# A nanobody on the strands and loops of a FeoA domain

The target is a bacterial FeoA domain protein: MANNISLSTLHAGEKGTVVSISQDSRLRRRFFDLGIIPGTVIECIQQSALGDPTAYLIREAVIAIRSEDADCIQVDLV

The starting binder is this nanobody: EVQLVESGGGQVETGGSLRLSCQASGSTSSIHFMAWFRQRPGKEREFVATINIEDGGTTYGSSVKGRFTISRDNAKSTVYLQMNSLKPEDTAVYYCYAVGLFEQSWGQGTQVTVSS

Backbone model:
Amino acid sequence: MANNISLSTLHAGEKGTVVSISQDSRLRRRFFDLGIIPGTVIECIQQSALGDPTAYLIREAVIAIRSEDADCIQVDLV
Amino acid sequence: EVQLVESGGGQVETGGSLRLSCQASGSTSSIHFMAWFRQRPGKEREFVATINIEDGGTTYGSSVKGRFTISRDNAKSTVYLQMNSLKPEDTAVYYCYAVGLFEQSWGQGTQVTVSS
Repeated sequence: MANNISLSTLHAGEKGTVVSISQDSRLRRRFFDLGIIPGTVIECIQQSALGDPTAYLIREAVIAIRSEDADCIQVDLV
Repeated sequence: EVQLVESGGGQVETGGSLRLSCQASGSTSSIHFMAWFRQRPGKEREFVATINIEDGGTTYGSSVKGRFTISRDNAKSTVYLQMNSLKPEDTAVYYCYAVGLFEQSWGQGTQVTVSS
């Protein structure tokens, strides 16, 4: 089991439970508004052909996040 | 702004098929993925399917995999949900959903009713 890893390292079908969001993230508030907070389960759905952005399933929504922003979200692999 | 209009809902018997359509208009160049969600009676909305608009890659929820197919028509800014082998538990309001980096848009929903 991998713990405290970057969200951007998840492959399609994998899930992570949010541990923290970097205080340096320019999108920290927006992530909170989208429900991305410690304890939230995020599933990697699929990656774009060019590698960015990646679609993630978060409860009742699909969110597209670029890898540079996903790097700011740490998760425990489920 | 992106506007989404669903169509194709209706009543169908168990084992039957139905095709939903969702036409996107407005600022559609910002859309990376299109998705379908559904809300069954008394349940929260649940993920059904998504398609990457650029490369056509698709992903399905486990309860519909093998029975439903999401597809796109690039010229019409339209995505489809082909629903086969329908079951009473597929009865729900189906919502089209557009995914951009910082923007998301929902359609108004279309009712699908599967009779036993």

Residues are numbered sequentially along each chain, not by an antibody scheme. All structures and outcomes here are computed, and real binding may differ.

The nanobody lays framework residues Phe37 and Phe47 against the target strands bearing Leu57 and Val62. From CDR1, Phe33 covers target Gln46, Pro53, Thr54, Ala55 and Ala64. CDR2 hydrogen-bonds along the target stretch from Ile45 to Ala49, while CDR3 runs past target Val62 to Ala64 and reaches the helix carrying Arg30.

## CDR2 and the target's Ser48 loop

With Asp55Ile in CDR2, predicted affinity falls sharply. Asp55 rests on target Ala49 and hydrogen-bonds to its backbone, which isoleucine's side chain cannot do. The variant has no reliable placement, so losing that bond is only a plausible cause.

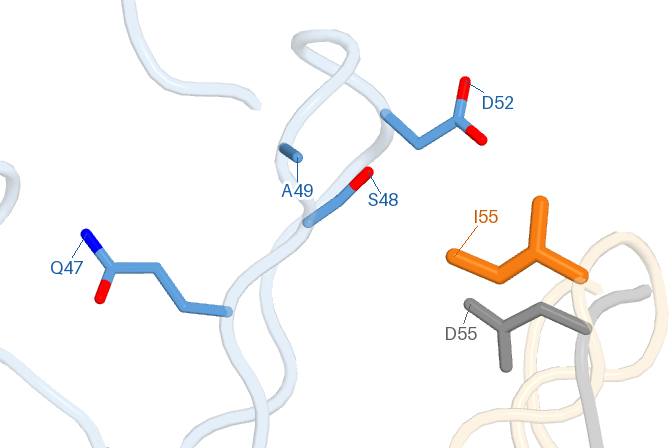
Asp55Ile beside target Ser48 and Ala49, with the old side chain gray, the new one orange and target residues blue. Dashes in these pictures mark polar contacts in a single prediction; a bond that most other predictions lack is treated as absent in the text.

Thr50Ser, Asn52Ile and Leu101Pro together are expected to hurt badly. Originally, Thr50 only grazes the target, Asn52 hydrogen-bonds to target Ser48, and Leu101 lies against target Pro53, Ala64 and Arg66. No convincing complex emerges, and the blame cannot be divided among the mutations.

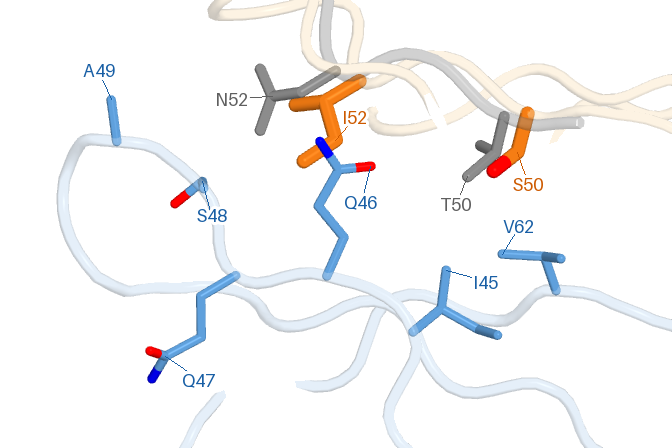
Asn52Ile and Thr50Ser near target Ile45, Gln46 and Ser48.

## Around target Val62, Ala49 and Pro53

Tyr97Phe in CDR3 leaves predicted affinity about level, so the starting design remains the current lead. The hydrogen bond to the backbone of target Val62 goes with the hydroxyl, but the ring still covers Val62 and also meets target Ala61. That bond appears dispensable.

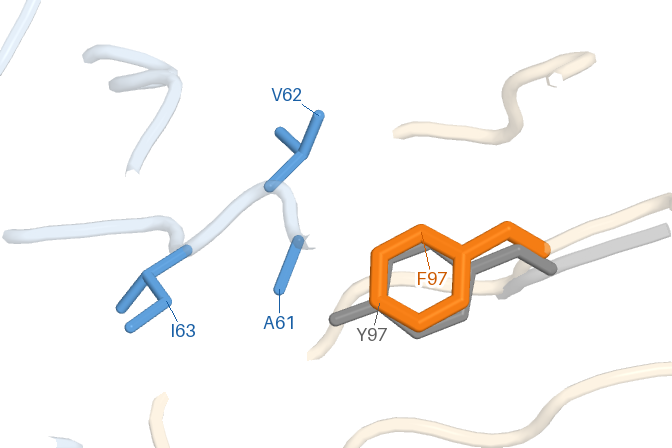
Tyr97Phe with target Ala61, Val62 and Ile63.

Predicted affinity falls with Asp55Phe. The ring settles on target Leu50, giving up aspartate's hold on target Ala49, and binder Asn52 loses its bond to target Ser48. Although binder Leu101 gains a backbone bond to target Arg30, hydrophobic bulk seems a poor exchange for polar contacts on this loop.

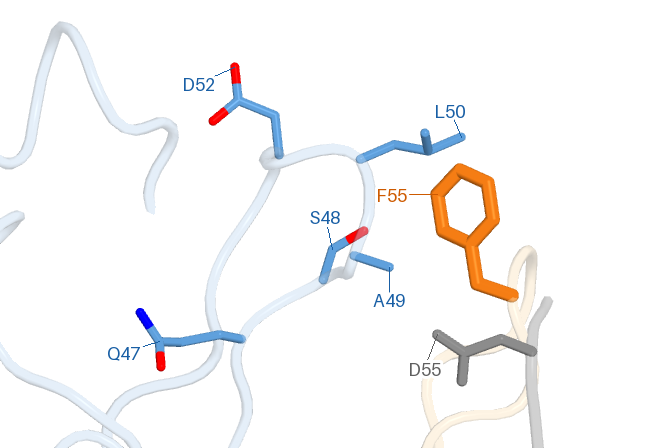
Asp55Phe near target Ser48, Ala49 and Leu50.

His32Ile in CDR1 is expected to help, and this variant becomes the current lead. Both side chains rest on target Pro53, whose nonpolar ring is a reasonable partner for isoleucine. Elsewhere, binder Arg45 meets target Glu60 and binder Leu101 bonds through its backbone to target Arg30, while some packing by binder Thr59, Val99 and Phe102 is lost. These scattered shifts offer no single explanation.

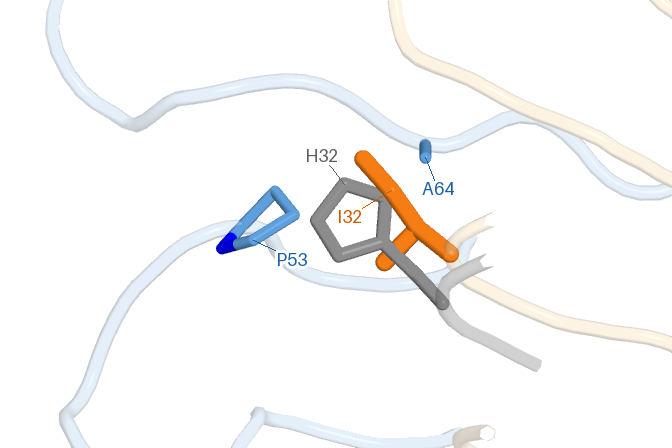
His32Ile with target Pro53 and Ala64.

## CDR2 near target Gln46

Ile51Pro sends predicted affinity steeply down. Ile51 hardly reaches target Gln46, yet the variant cannot be docked with confidence. Proline removes a backbone NH and restricts the chain, so it probably distorts the strand leading into CDR2.

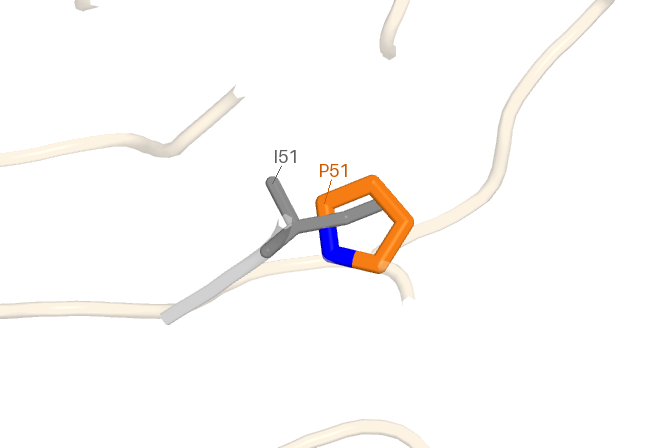
Ile51Pro, with no target residue close enough to be drawn.

Asn52Ser is expected to hurt greatly. Asparagine hydrogen-bonds to target Ser48, whereas the shorter serine merely brushes target Gln46. Binder Thr59 and Val99 recover some packing, apparently too little to compensate. Reach seems to matter here as well as polarity.

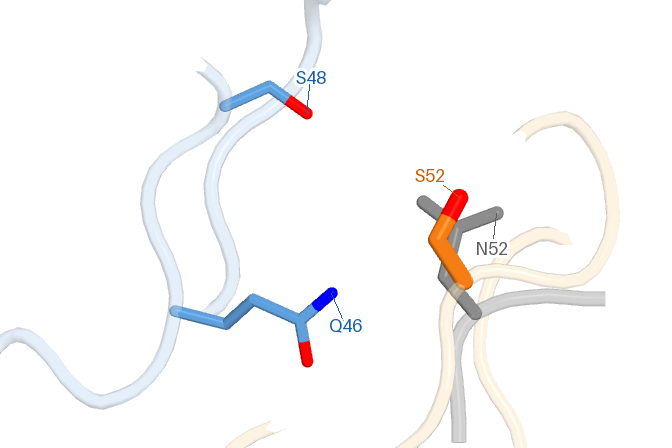
Asn52Ser with target Gln46 and Ser48.

## CDR3 between the helix and the strands

Phe102Leu lowers predicted affinity. Leucine keeps phenylalanine's contact with target Leu27 and its backbone bond to target Arg30, adds packing on target Arg30, Phe31 and Leu34, and pairs backbones with target Ala64. However, binder Thr59 loses hydrogen bonds to target Ile45 and Gln46, and binder Leu101 its bond to Arg30. A snugger local fit may come at the expense of the wider interface.

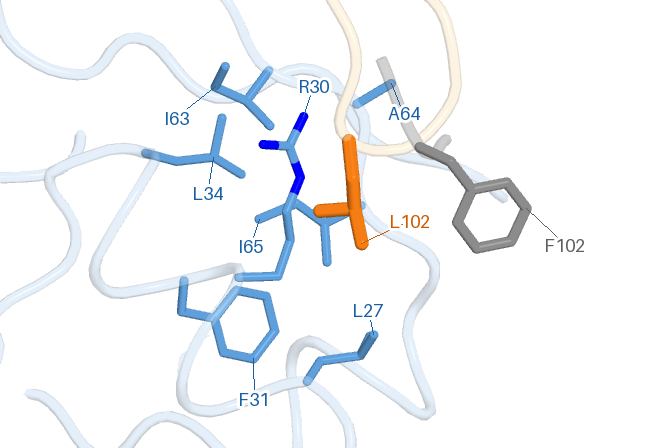
Phe102Leu among target Leu27, Arg30, Phe31, Leu34 and Ala64.

When Gly57Tyr, Gly100Ser and Leu101Gly are combined, predicted affinity falls a long way. In the current lead, Gly57 bonds through its backbone to target Gln46, Gly100 skims target Arg30 and Ala64, and Leu101 lies on target Pro53 and Arg66. The variant finds no dependable pose. Crowding at the glycines or loss of the leucine could be responsible.

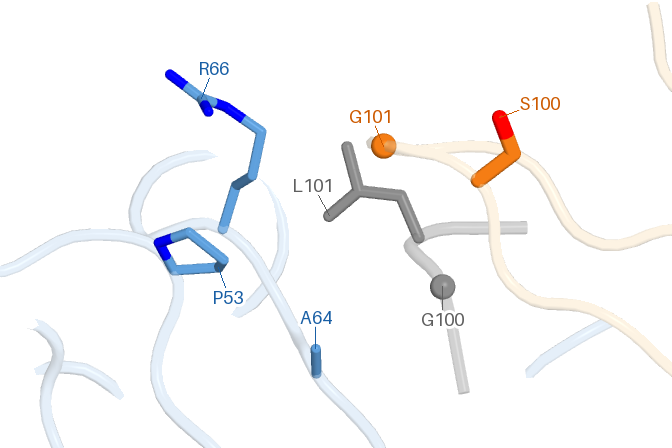
Leu101Gly and Gly100Ser near target Pro53, Ala64 and Arg66.

Val99Pro is expected to hurt severely. Valine contacts target Val62 and Ile63, and proline keeps only Val62. Binder Leu101 also leaves target Pro53, binder Arg45 leaves target Glu60, and binder Thr59 loses its backbone bond to target Gln46. Such widespread changes suggest that proline bends CDR3 unfavorably.

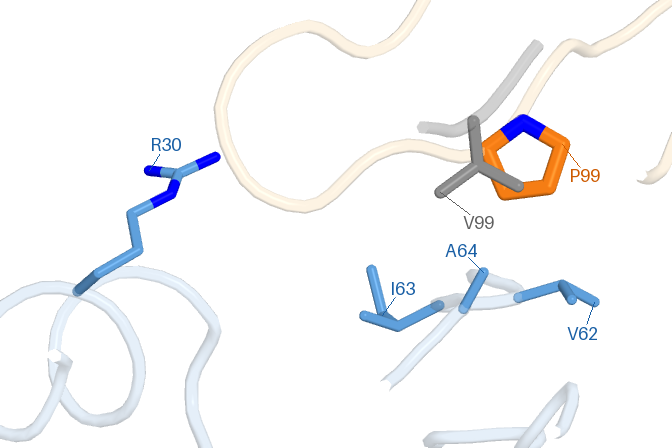
Val99Pro beside target Val62, Ile63 and Ala64.

Val99Ala raises predicted affinity and is carried into the current lead. Alanine gives up valine's packing and only grazes target Val62, and binder Thr59 again loses its backbone bond to target Gln46. The contacts do not explain the gain, though a small side chain without proline's constraints may let CDR3 settle more easily.

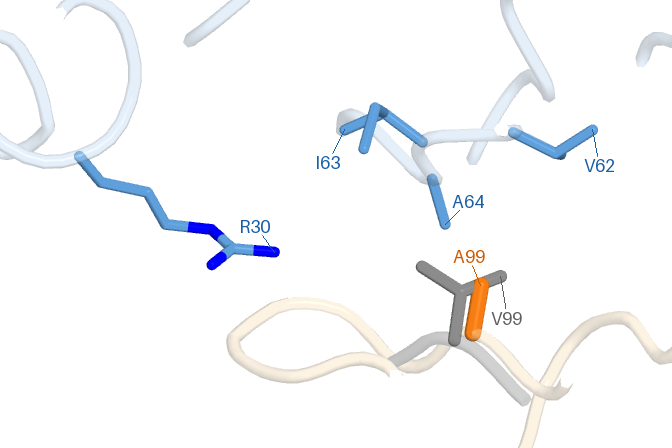
Val99Ala beside target Val62, Ile63 and Ala64.

Tyr97Leu, Gly100Ala and Phe102Gln are jointly expected to help, and all three join the current lead. Leu97 retains contact with target Ala61 but loses tyrosine's bond to target Val62, while Ala100, like glycine, is scarcely in contact. Gln102 keeps the contacts with target Leu27 and Arg30 and pairs backbones with target Ala64. Binder Ala99 now rests on Val62, and binder Trp106 on Ala61. No mutation can be credited alone, and the backbone pairing is evidently insufficient by itself, since Leu102 makes it too.

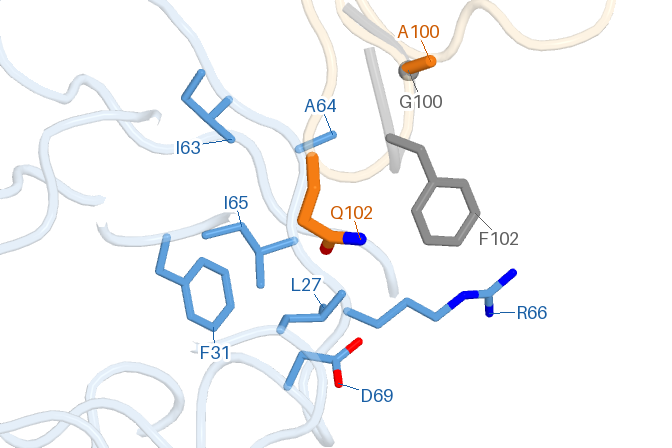
Phe102Gln and Gly100Ala near target Leu27, Phe31, Ala64 and Arg66.

## Across the face from target Gln46 to Ile63

Predicted affinity drops steeply with Phe33Tyr, Thr59Phe and Leu101Asp. Tyr33 keeps phenylalanine's packing and adds bonds to the backbone of target Gln46, Ser48 and Pro53. Asp101 forms a salt bridge with target Arg66 but abandons target Pro53 and Ala64. Phe59 stays on target Ile45 without threonine's bonds to Gln46, and binder Asn52 lets go of Ser48. The new polar contacts, which must compete with water, apparently fail to repay these losses.

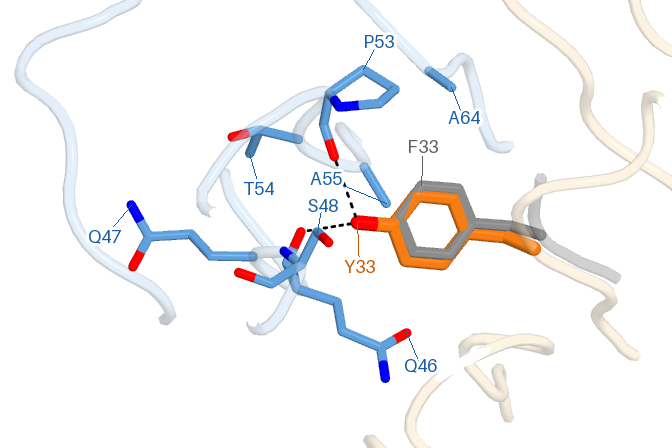
Phe33Tyr with target Gln46, Ser48, Pro53 and Ala55.

With Ile32His, Ile51Gln and Gln104Arg, predicted affinity rises, and the current lead takes on all three. The restored His32 rests on target Pro53 as isoleucine does, and Gln51 remains marginal to target Gln46. Arg104 lies against target Ile63, which glutamine only brushes, and binder Phe33 regains Pro53. Arginine's long aliphatic stem could suit this spot, but its contribution is not isolated.

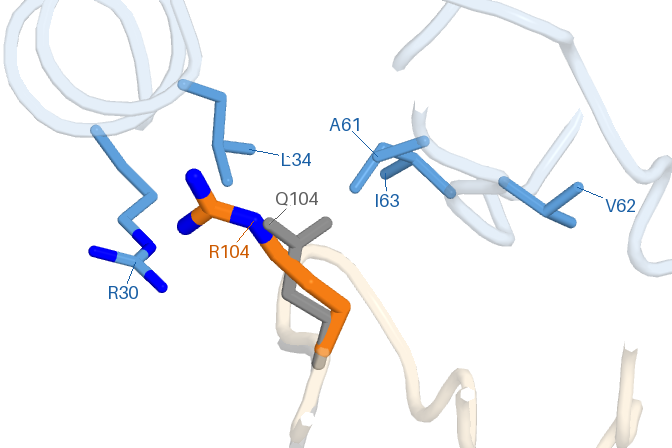
Gln104Arg near target Leu34, Val62 and Ile63.

## The strand at target Ala61 and Val62

Leu97Phe is expected to hurt considerably. In the current lead, leucine touches both target Ala61 and Val62, while phenylalanine reaches only Ala61. Phenylalanine is tolerated in the starting design, so the remodeled CDR3 may no longer accommodate a ring as well.

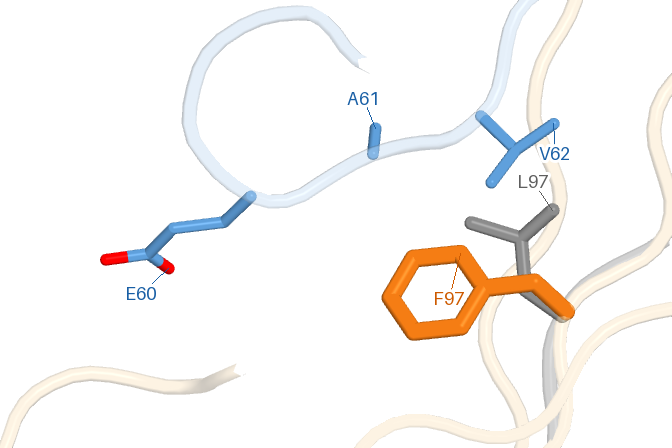
Leu97Phe with target Glu60, Ala61 and Val62.

Ala99Lys brings a large fall in predicted affinity. Alanine sits against target Val62, and with lysine no credible binding mode appears. A long, charged side chain is probably hard to house against this nonpolar patch.

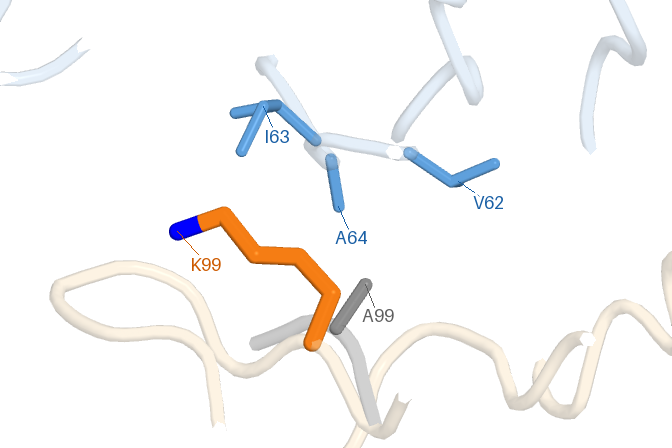
Ala99Lys laid onto the earlier design's pose, beside target Val62, Ile63 and Ala64.

For Leu97Val, predicted affinity falls heavily. The shorter valine loses target Ala61 and hardly reaches target Val62. Binder Arg104 shifts from target Ile63 to Ala61, and binder Thr59 loses its bond to target Gln46, although binder Gln102 gains one to the backbone of target Ala64. Valine seems too short to fill leucine's place.

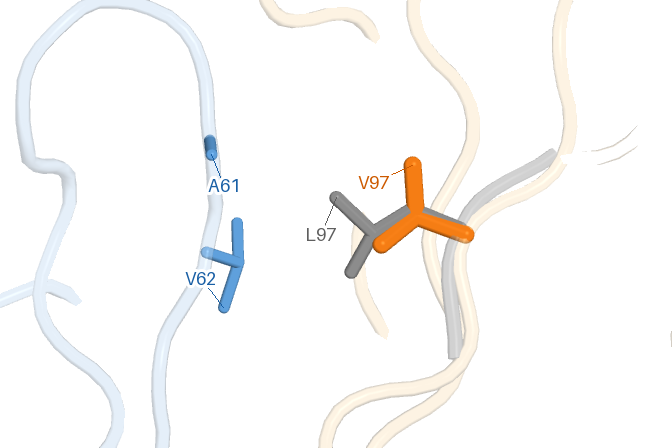
Leu97Val with target Ala61 and Val62.

## What the target wants from a binder

The best design overall carries Ile51Gln, Tyr97Leu, Val99Ala, Gly100Ala, Phe102Gln and Gln104Arg, with His32 back as at the start. Its interface is modelled with confidence, and its predicted affinity is far above that of the starting nanobody.

Its sequence is: EVQLVESGGGQVETGGSLRLSCQASGSTSSIHFMAWFRQRPGKEREFVATQNIEDGGTTYGSSVKGRFTISRDNAKSTVYLQMNSLKPEDTAVYYCLAAALQERSWGQGTQVTVSS

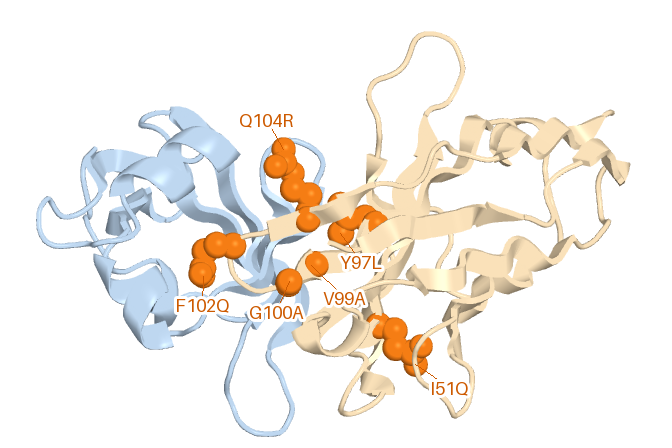
The final complex, with the target pale blue, the binder pale orange and side chains that differ from the start as orange spheres.

The predictions favor a nonpolar center with a polar edge. Binder Phe33, Phe37 and Phe47 cover the target strands around Ala55, Leu57 and Val62, though none is tested alone. At the edge, target Ser48 and Ala49 call for hydrogen-bonding side chains of suitable reach, supplied by binder Asn52 and Asp55. Binder Gly57 and Thr59 hold target Gln46.

In the final CDR3, the predictions favor leucine at 97 against target Ala61 and Val62, with a small alanine at 99. Binder Leu101 spans target Pro53, Ala64 and Arg66, and every variant replacing it fares much worse, albeit always alongside other mutations. Gln102 by the target helix and Arg104 on target Ile63 are supported only as parts of combinations.

The changes to avoid on the binder are proline at 51 or 99, lysine at 99, hydrophobic residues at 55, serine at 52, and phenylalanine or valine at 97 in the final loop. Extra local contacts are a poor guide when the CDR2 hydrogen bonds are lost in exchange.